A binder for this site has to pair with an exposed, acidic strand while covering a neighboring helix, where a glutamate sits beside nonpolar side chains. Burying that charge without offering it hydrogen bonds is generally costly. The target is a heavy metal-associated domain-containing protein from Microbacteriaceae, and the binder is a nanobody. All structures and binding effects here are a model's plausible estimates, not measurements.

Target: MTTWTGPVNGLTCNGCVTTVTETLIGLDGVDSVDVDLAPGKTSTVTAHGTRELSDAEVGASLSAVGAFSIAH

Starting binder: EVQLLESGGGEVQPGGSLRLSCAASGFTIRDYAMSWYRQAPGKQREWVSIILTDGTTNYAESVKGRFTISRDNAKNTLYLQMSSLRAEDTAVYYCARFDYYYSGLRFRLEYSYWGQGTLVTVKP

Predicted structure:
Amino acid sequence: MTTWTGPVNGLTCNGCVTTVTETLIGLDGVDSVDVDLAPGKTSTVTAHGTRELSDAEVGASLSAVGAFSIAH
Amino acid sequence: EVQLLESGGGEVQPGGSLRLSCAASGFTIRDYAMSWYRQAPGKQREWVSIILTDGTTNYAESVKGRFTISRDNAKNTLYLQMSSLRAEDTAVYYCARFDYYYSGLRFRLEYSYWGQGTLVTVKP
């Protein structure tokens, strides 16, 4: 079991959370996604699965579906 | 026994249109958020669109204005109307159902049920 966790900008509503979670669960080897939503701030996103994800892969996937980015 | 069965794929010219269908069995489609994904050869599966239980829809930026997700609750069927198709839309398209858990500001998405996919090919 592997886990990717990172801060993500752009989650301002429930629909945005749904978009982010479904984008990540669609990646190969991802079985679940958790979000701790912080409206107006960075939210913590965690993807659980069987494949190691990189920040680059996650960032690219999120930017393709909206104004989402990994915070630094 | 959750099952999702996609259909409606085929070959189309650029600028053309197709409507994909996803027949659901084993559950009532109205009670779940439903999504379309696609996977082109050699690429990761990508999210295309969602329709929420309240009817709210959202789309990936690459398909906004060209694709429309809908459902027919009486037929227990999800649809994706695709128009203005481009070569980059060539992929196997999948419908999916997910289970959402929500408590305050915490969201958890788990379980995924996927169809077998339907191939869409856009050829010049």

Numbering is sequential along each chain, not by antibody convention. Residues belong to the binder unless marked as the target's. Each round modifies, and is compared with, the current lead, which is initially the starting binder.

## Round 1: Tyr100His

Tyr100, in the CDR3 loop, touches target Thr18 and hydrogen-bonds to target Glu22 on the helix. How does Tyr100His rate for binding?

Prediction: Harmful, most likely. No reliable binding pose emerges. Histidine may be too short to replace tyrosine in this arrangement.

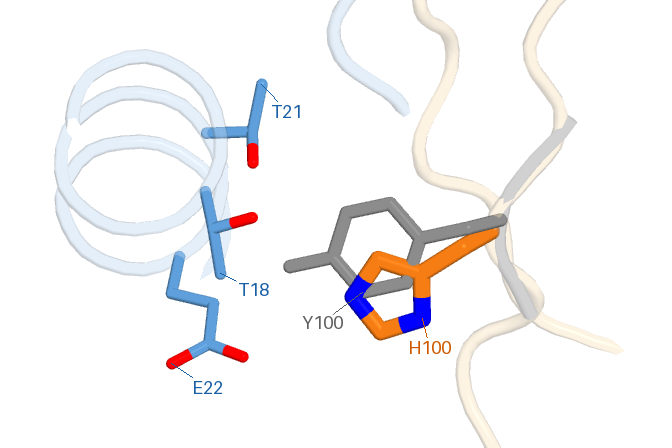
Tyr100His is shown with the old side chain gray, the new one orange, and target Thr18, Thr21 and Glu22 blue. Each close-up shows one of several predicted models, with close polar atoms joined by dashes; the text counts only contacts that most of the models share.

## Round 2: Phe107Trp

Phe107 in CDR3 rests against target Val17 and Leu37, and its backbone pairs with target Val35. How does Phe107Trp change affinity?

Prediction: Probably lowers it. The binder's placement becomes uncertain, perhaps because the larger ring crowds the space between helix and strand.

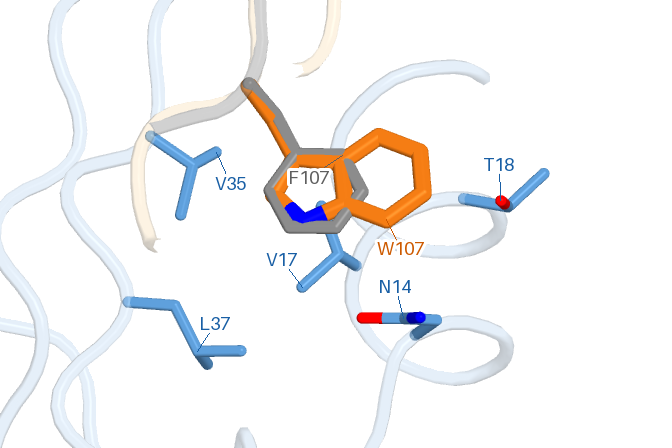
Phe107Trp is shown with target Val17, Val35 and Leu37.

## Round 3: Arg106Pro

Arg106 in CDR3 forms a salt bridge with target Asp36. Does Arg106Pro make the binder less sticky?

Prediction: Yes, far less sticky. No dependable pose remains. Proline removes the charge and may distort the backbone that pairs with the target strand.

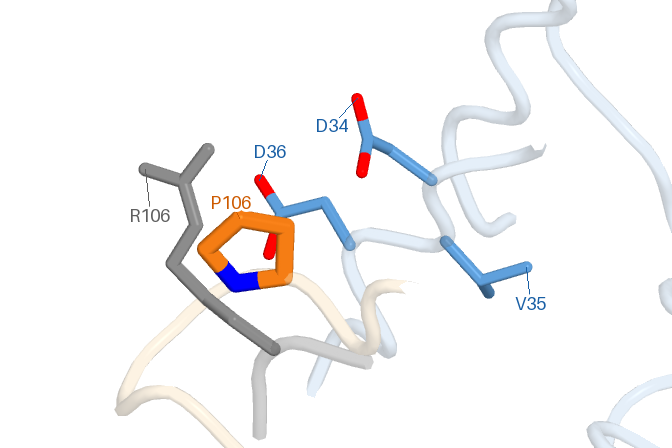
Arg106Pro is shown with target Asp34, Val35 and Asp36.

## Round 4: Tyr59Trp

Tyr59 in CDR2 makes no lasting target contact. How does Tyr59Trp rate?

Prediction: Neutral, most likely, so the lead stays. Tryptophan also remains off the interface, which may explain the tolerance, although Tyr100 loses its bond to target Glu22.

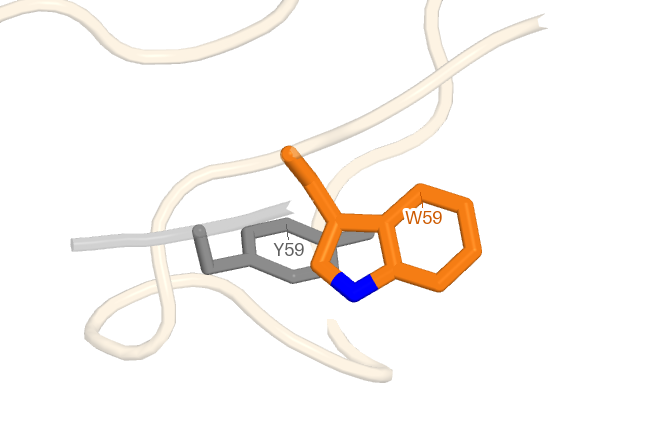
Tyr59Trp is shown with no target residue near enough to draw.

## Round 5: Leu105Met + Leu109Tyr

These CDR3 leucines make backbone bonds to target Leu37 and Val33, respectively, and Leu109 covers target Thr21, Glu22 and Ile25. How does Leu105Met + Leu109Tyr change affinity?

Prediction: Probably lowers it sharply. The complex cannot be modelled confidently. Tyrosine may crowd the helix, but neither replacement is tested alone.

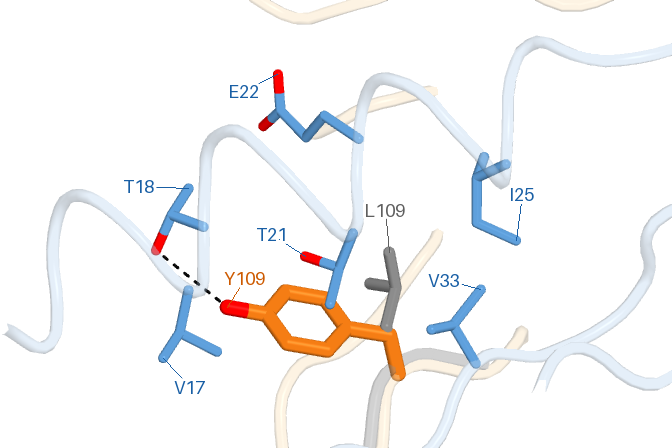
Leu109Tyr is shown with target Thr21, Glu22, Ile25 and Val33.

## Round 6: Ser35Thr + Leu105Asp

Ser35 in CDR1 hydrogen-bonds to target Glu22, while Leu105 lies against target Leu37. Is the Ser35Thr + Leu105Asp variant less sticky?

Prediction: Yes, much less. No convincing pose appears. Aspartate plausibly suits neither the nonpolar contact nor the acidic strand, though threonine may share the blame.

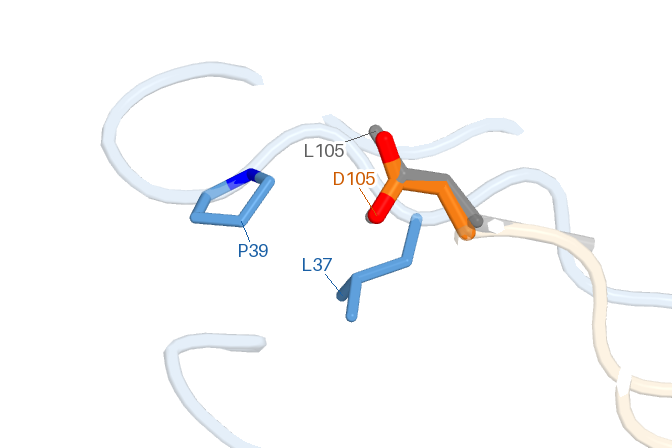
Leu105Asp is shown with target Leu37 and Pro39.

## Round 7: Asn58Arg + Leu105Arg + Phe107Val

Asn58 in CDR2 hydrogen-bonds to target Thr19, and Leu105 and Phe107 both touch target Leu37. How does Asn58Arg + Leu105Arg + Phe107Val rate?

Prediction: Most likely neutral, and the lead is unchanged. In a shifted pose, Arg105 gains a salt bridge to target Asp36, Arg58 disengages, and Val107 no longer reaches target Leu37. Gains and losses may cancel.

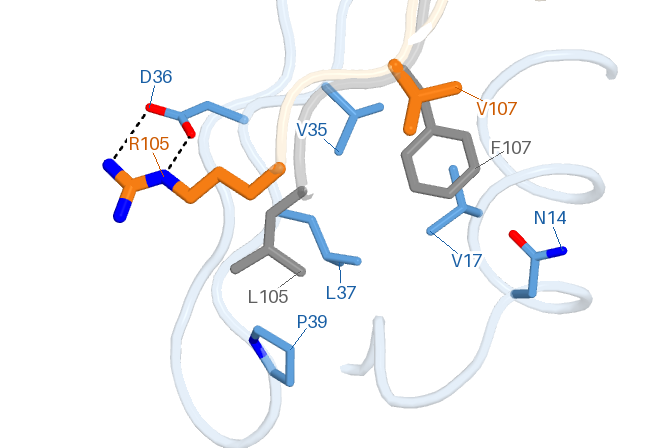
Phe107Val and Leu105Arg are shown with target Val17, Asp36 and Leu37.

## Round 8: Phe98His

Phe98 in CDR3 lies against target Glu22 and Ile25. What does Phe98His do to affinity?

Prediction: Probably raises it, making this the current lead. His98 and framework Tyr37 both gain hydrogen bonds to target Glu22. That carboxylate presumably prefers polar partners to a phenyl ring.

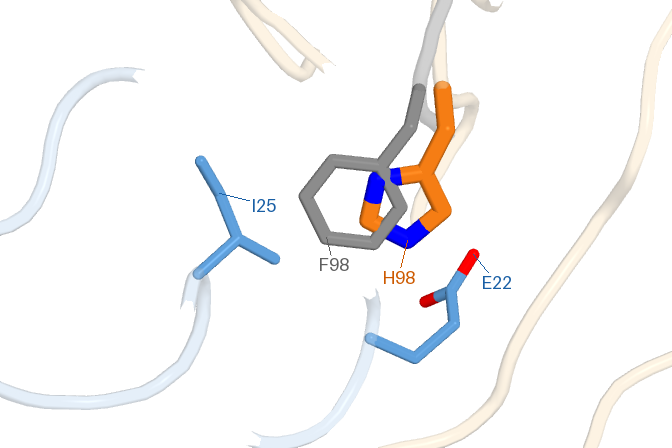
Phe98His is shown with target Glu22 and Ile25.

## Round 9: Phe107Val

Phe107 spans target Val17 and Leu37. Does Phe107Val alone make the binder less sticky?

Prediction: No, stickier, and it joins His98 in the current lead. Val107 keeps the backbone bond and target Val17 contact but leaves target Leu37. Framework Gln44 gains contact with target Leu27, and His98 moves from target Glu22 to Ile25, so the benefit may come from resettling elsewhere.

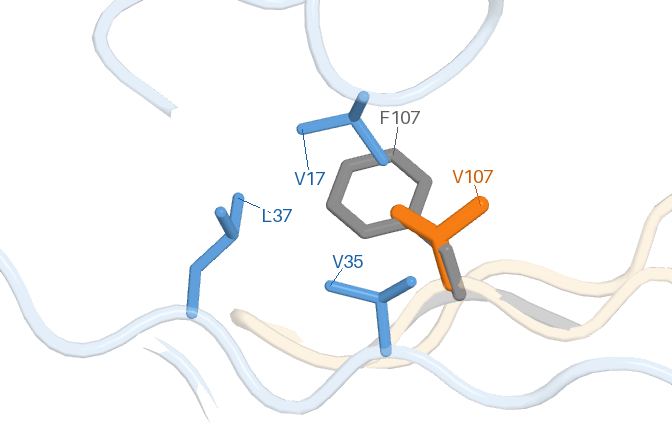
Phe107Val is shown with target Val17, Val35 and Leu37.

## Round 10: Tyr100His

Tyr100 now hydrogen-bonds to target Thr21 and Glu22. How does Tyr100His rate in this setting?

Prediction: Very harmful, most likely. The pose is again unreliable, suggesting that this arrangement depends on tyrosine's reach.

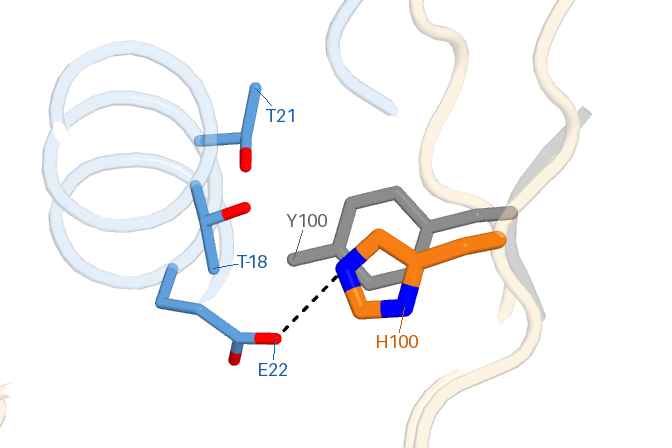
Tyr100His is shown with target Thr18, Thr21 and Glu22.

## Round 11: His98Phe

His98 touches target Ile25. How does His98Phe change affinity?

Prediction: Probably lowers it. Phenylalanine covers target Glu22 and Ile25, while hydrogen bonds from Gln44 to target Asp28 and from Tyr100 to target Thr21 disappear. A wholly nonpolar ring again seems less suitable beside the glutamate.

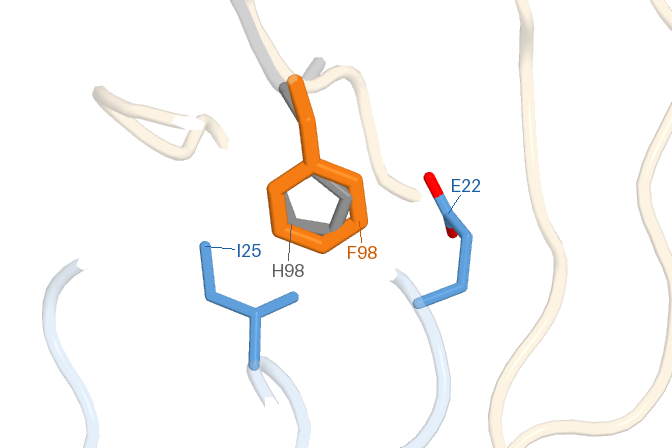
His98Phe is shown with target Glu22 and Ile25.

## Round 12: Tyr100His + Val107Phe + Tyr111Ala

Tyr100 bonds to target Thr21 and Glu22, Val107 touches target Val17, and Tyr111 in CDR3 has no consistent target partner. Is Tyr100His + Val107Phe + Tyr111Ala less sticky?

Prediction: No, about equally sticky, so it is not kept. The binder shifts, with His100 bonding to target Glu22 and Phe107 touching target Asn14, Val17 and Leu37. The new position may accommodate the shorter histidine.

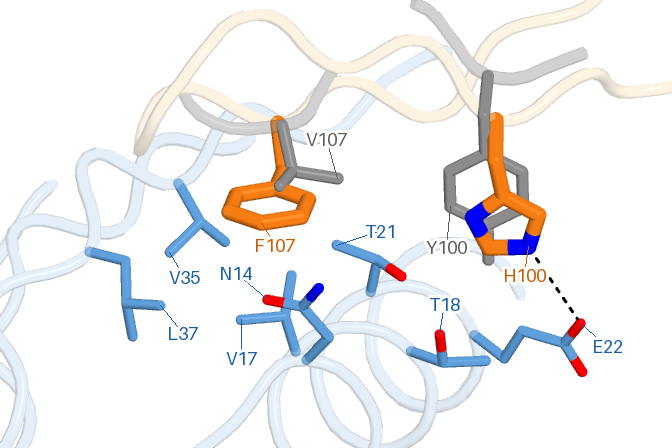
Val107Phe and Tyr100His are shown with target Val17, Thr18, Glu22 and Leu37.

## Round 13: Leu52Tyr + Leu105Phe + Arg108Asp

Leu52 in CDR2 currently lacks a stable contact, Leu105 touches target Leu37 and Pro39, and Arg108 in CDR3 forms a salt bridge with target Asp34. How does Leu52Tyr + Leu105Phe + Arg108Asp rate?

Prediction: Most likely very harmful. No trustworthy pose results. Repulsion between Asp108 and target Asp34 is plausible, but either new ring could contribute.

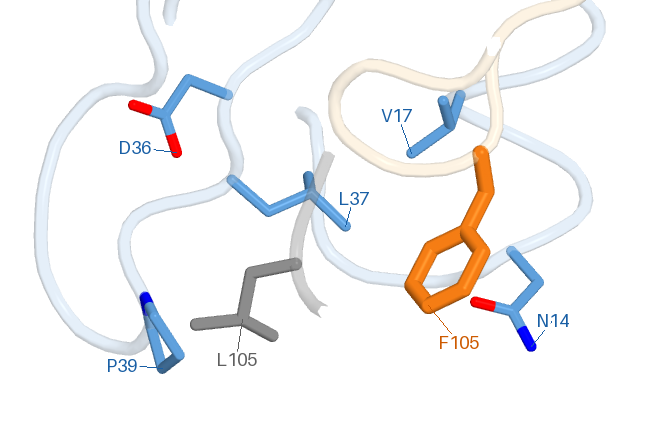
Leu105Phe is shown near target Asp36, Leu37 and Pro39, with the variant laid onto the earlier design's pose.

## Round 14: Ala33Val

Ala33 in CDR1 has no persistent target contact. How does Ala33Val affect affinity?

Prediction: Probably lowers it. Valine meets target Glu22, the binder shifts, and Ser35 and Tyr37 lose their bonds to that glutamate. The added packing may not repay those losses.

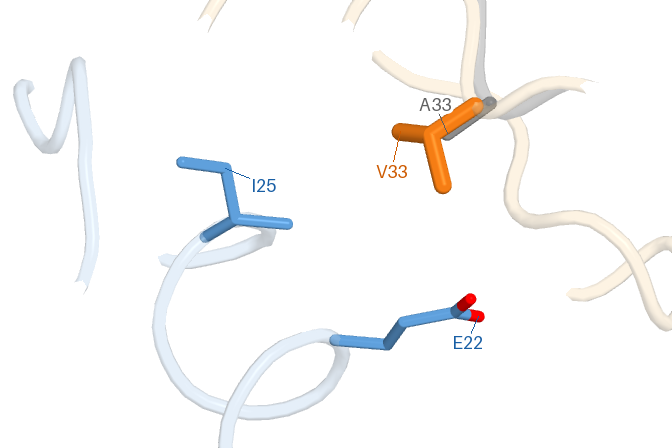
Ala33Val is shown near target Glu22 and Ile25, with the old binder laid onto the new pose.

## Round 15: Tyr111Ala

Tyr111 does not consistently touch the target. Does Tyr111Ala alone reduce stickiness?

Prediction: No, it stays about the same, and so the lead holds. Ala111 grazes target Asp31, and Tyr37 switches from target Glu22 to Asp31. Removing the ring appears sufficient for a shift like that in round 12.

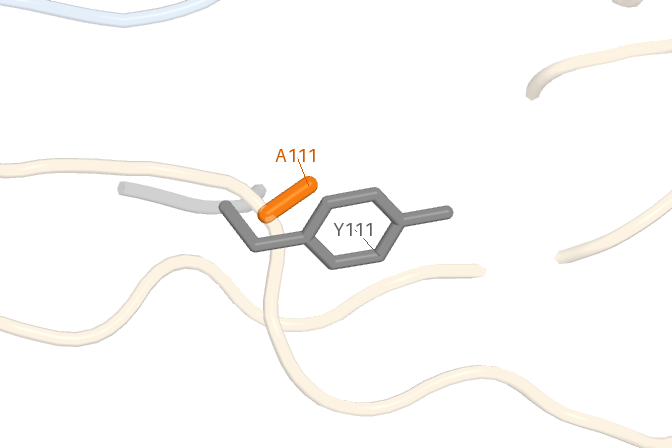
Tyr111Ala is shown with no target residue near enough to draw.

## Round 16: Ala33Val + His98Tyr + Tyr100His

Ala33 has no regular target partner, His98 touches target Ile25, and Tyr100 bonds to target Thr21 and Glu22. How does Ala33Val + His98Tyr + Tyr100His rate?

Prediction: Beneficial, most likely, and all three enter the current lead. In a shifted pose, Val33 meets target Glu22, Tyr98 and CDR2's Ile50 cover target Ile25, and His100 bonds to target Thr21. Two of these replacements are unfavorable alone, which suggests interdependence, but Tyr98 is never tested separately.

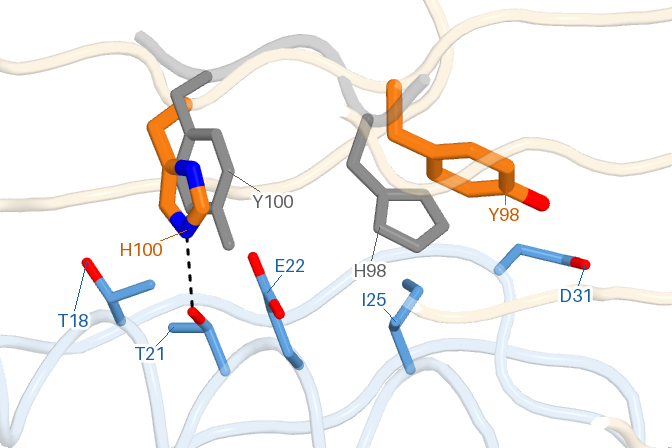
Tyr100His and His98Tyr are shown with target Thr21, Glu22 and Ile25.

## Round 17: Arg108Tyr

Arg108 hydrogen-bonds to target Ser32 and pairs its charge with target Asp34. How does Arg108Tyr change affinity?

Prediction: Probably lowers it. Tyrosine still touches target Asp34 but makes neither polar interaction, and Arg106 swings from target Asp36 to Asp34. One arginine apparently cannot do the work of two.

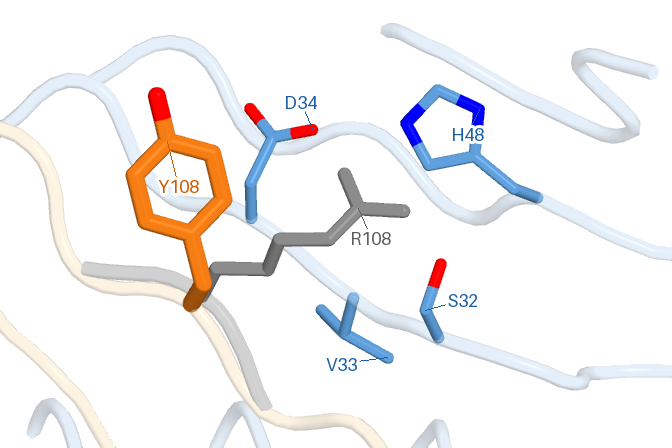
Arg108Tyr is shown with target Ser32, Asp34 and His48.

## Round 18: Leu105Met + Leu109Ser

Leu105 touches target Leu37, while Leu109 covers target Thr21, Glu22 and Ile25. Does Leu105Met + Leu109Ser make the binder less sticky?

Prediction: Yes, less sticky. Both backbone bonds survive, and Met105 touches target Leu37 and Pro39. Ser109 adds a bond to the backbone of target Val33 but loses the helix packing, which is the likelier cost.

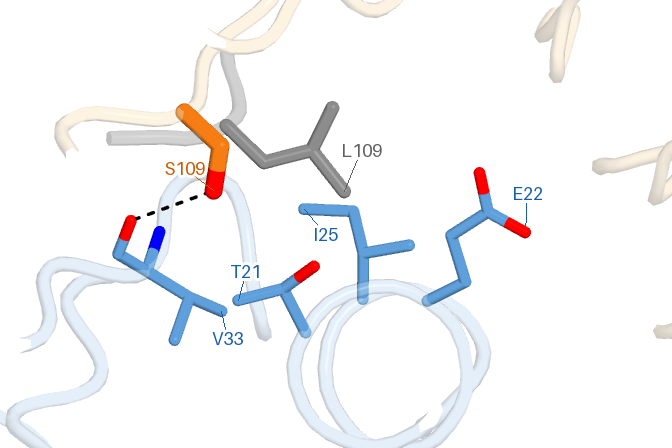
Leu109Ser is shown with target Thr21, Glu22, Ile25 and Val33.

## Round 19: Val107Phe + Tyr111Ala

Val107 rests on target Val17, and Tyr111 still lacks a steady partner. How does Val107Phe + Tyr111Ala rate?

Prediction: Most likely beneficial, and both are kept. Phe107 adds contacts with target Asn14 and Leu37, Ala111 brushes target Asp31, and Tyr37 bonds to that aspartate. His100 switches from target Thr21 to Glu22. Fuller packing and rearranged hydrogen bonds may both help, so neither replacement takes sole credit.

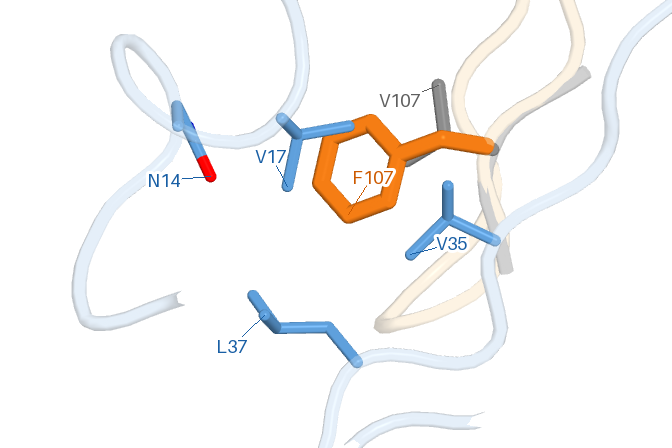
Val107Phe is shown with target Asn14, Val17, Val35 and Leu37.

## What the target wants

The best design overall comes from round 19 and differs from the start by Ala33Val + Phe98Tyr + Tyr100His + Tyr111Ala. It is predicted to bind far better than the start, with a confidently modelled interface.

Final binder: EVQLLESGGGEVQPGGSLRLSCAASGFTIRDYVMSWYRQAPGKQREWVSIILTDGTTNYAESVKGRFTISRDNAKNTLYLQMSSLRAEDTAVYYCARYDHYYSGLRFRLEASYWGQGTLVTVKP

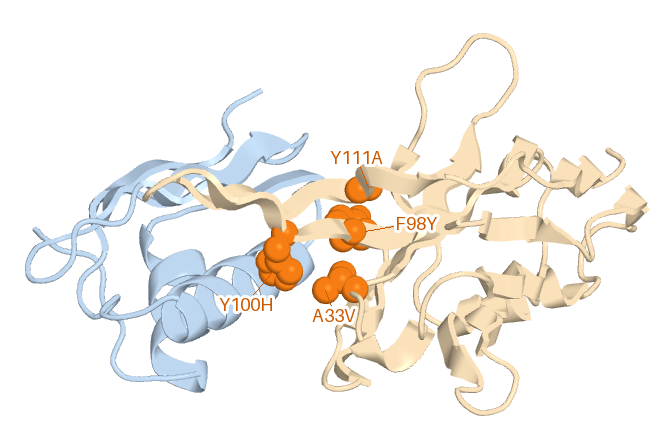
The final complex is shown with the target pale blue, the binder pale orange, and side chains that differ from the start as orange spheres.

The predictions favor a CDR3 whose backbone at positions 105, 107 and 109 pairs with target Leu37, Val35 and Val33. Its side chains alternate in character: leucines at 105 and 109 and phenylalanine or valine at 107, depending on context, supply nonpolar packing. Between them, arginines at 106 and 108 suit the acidic strand, with Arg108 holding the salt bridge in the final design.

At the helix, the predictions favor a ring with a polar group at 98, cover for target Ile25, and hydrogen bonds to target Glu22, finally supplied by His100 and CDR2's Thr53. Val33, His100 and Ala111 appear in improved designs only in combinations, so they are best judged with their partners.

The predictions discourage proline at 106, tryptophan at 107 and loss of the positive charge at 108. They also argue against aspartate at 105 and tyrosine or serine at 109, though that evidence comes only from combined replacements.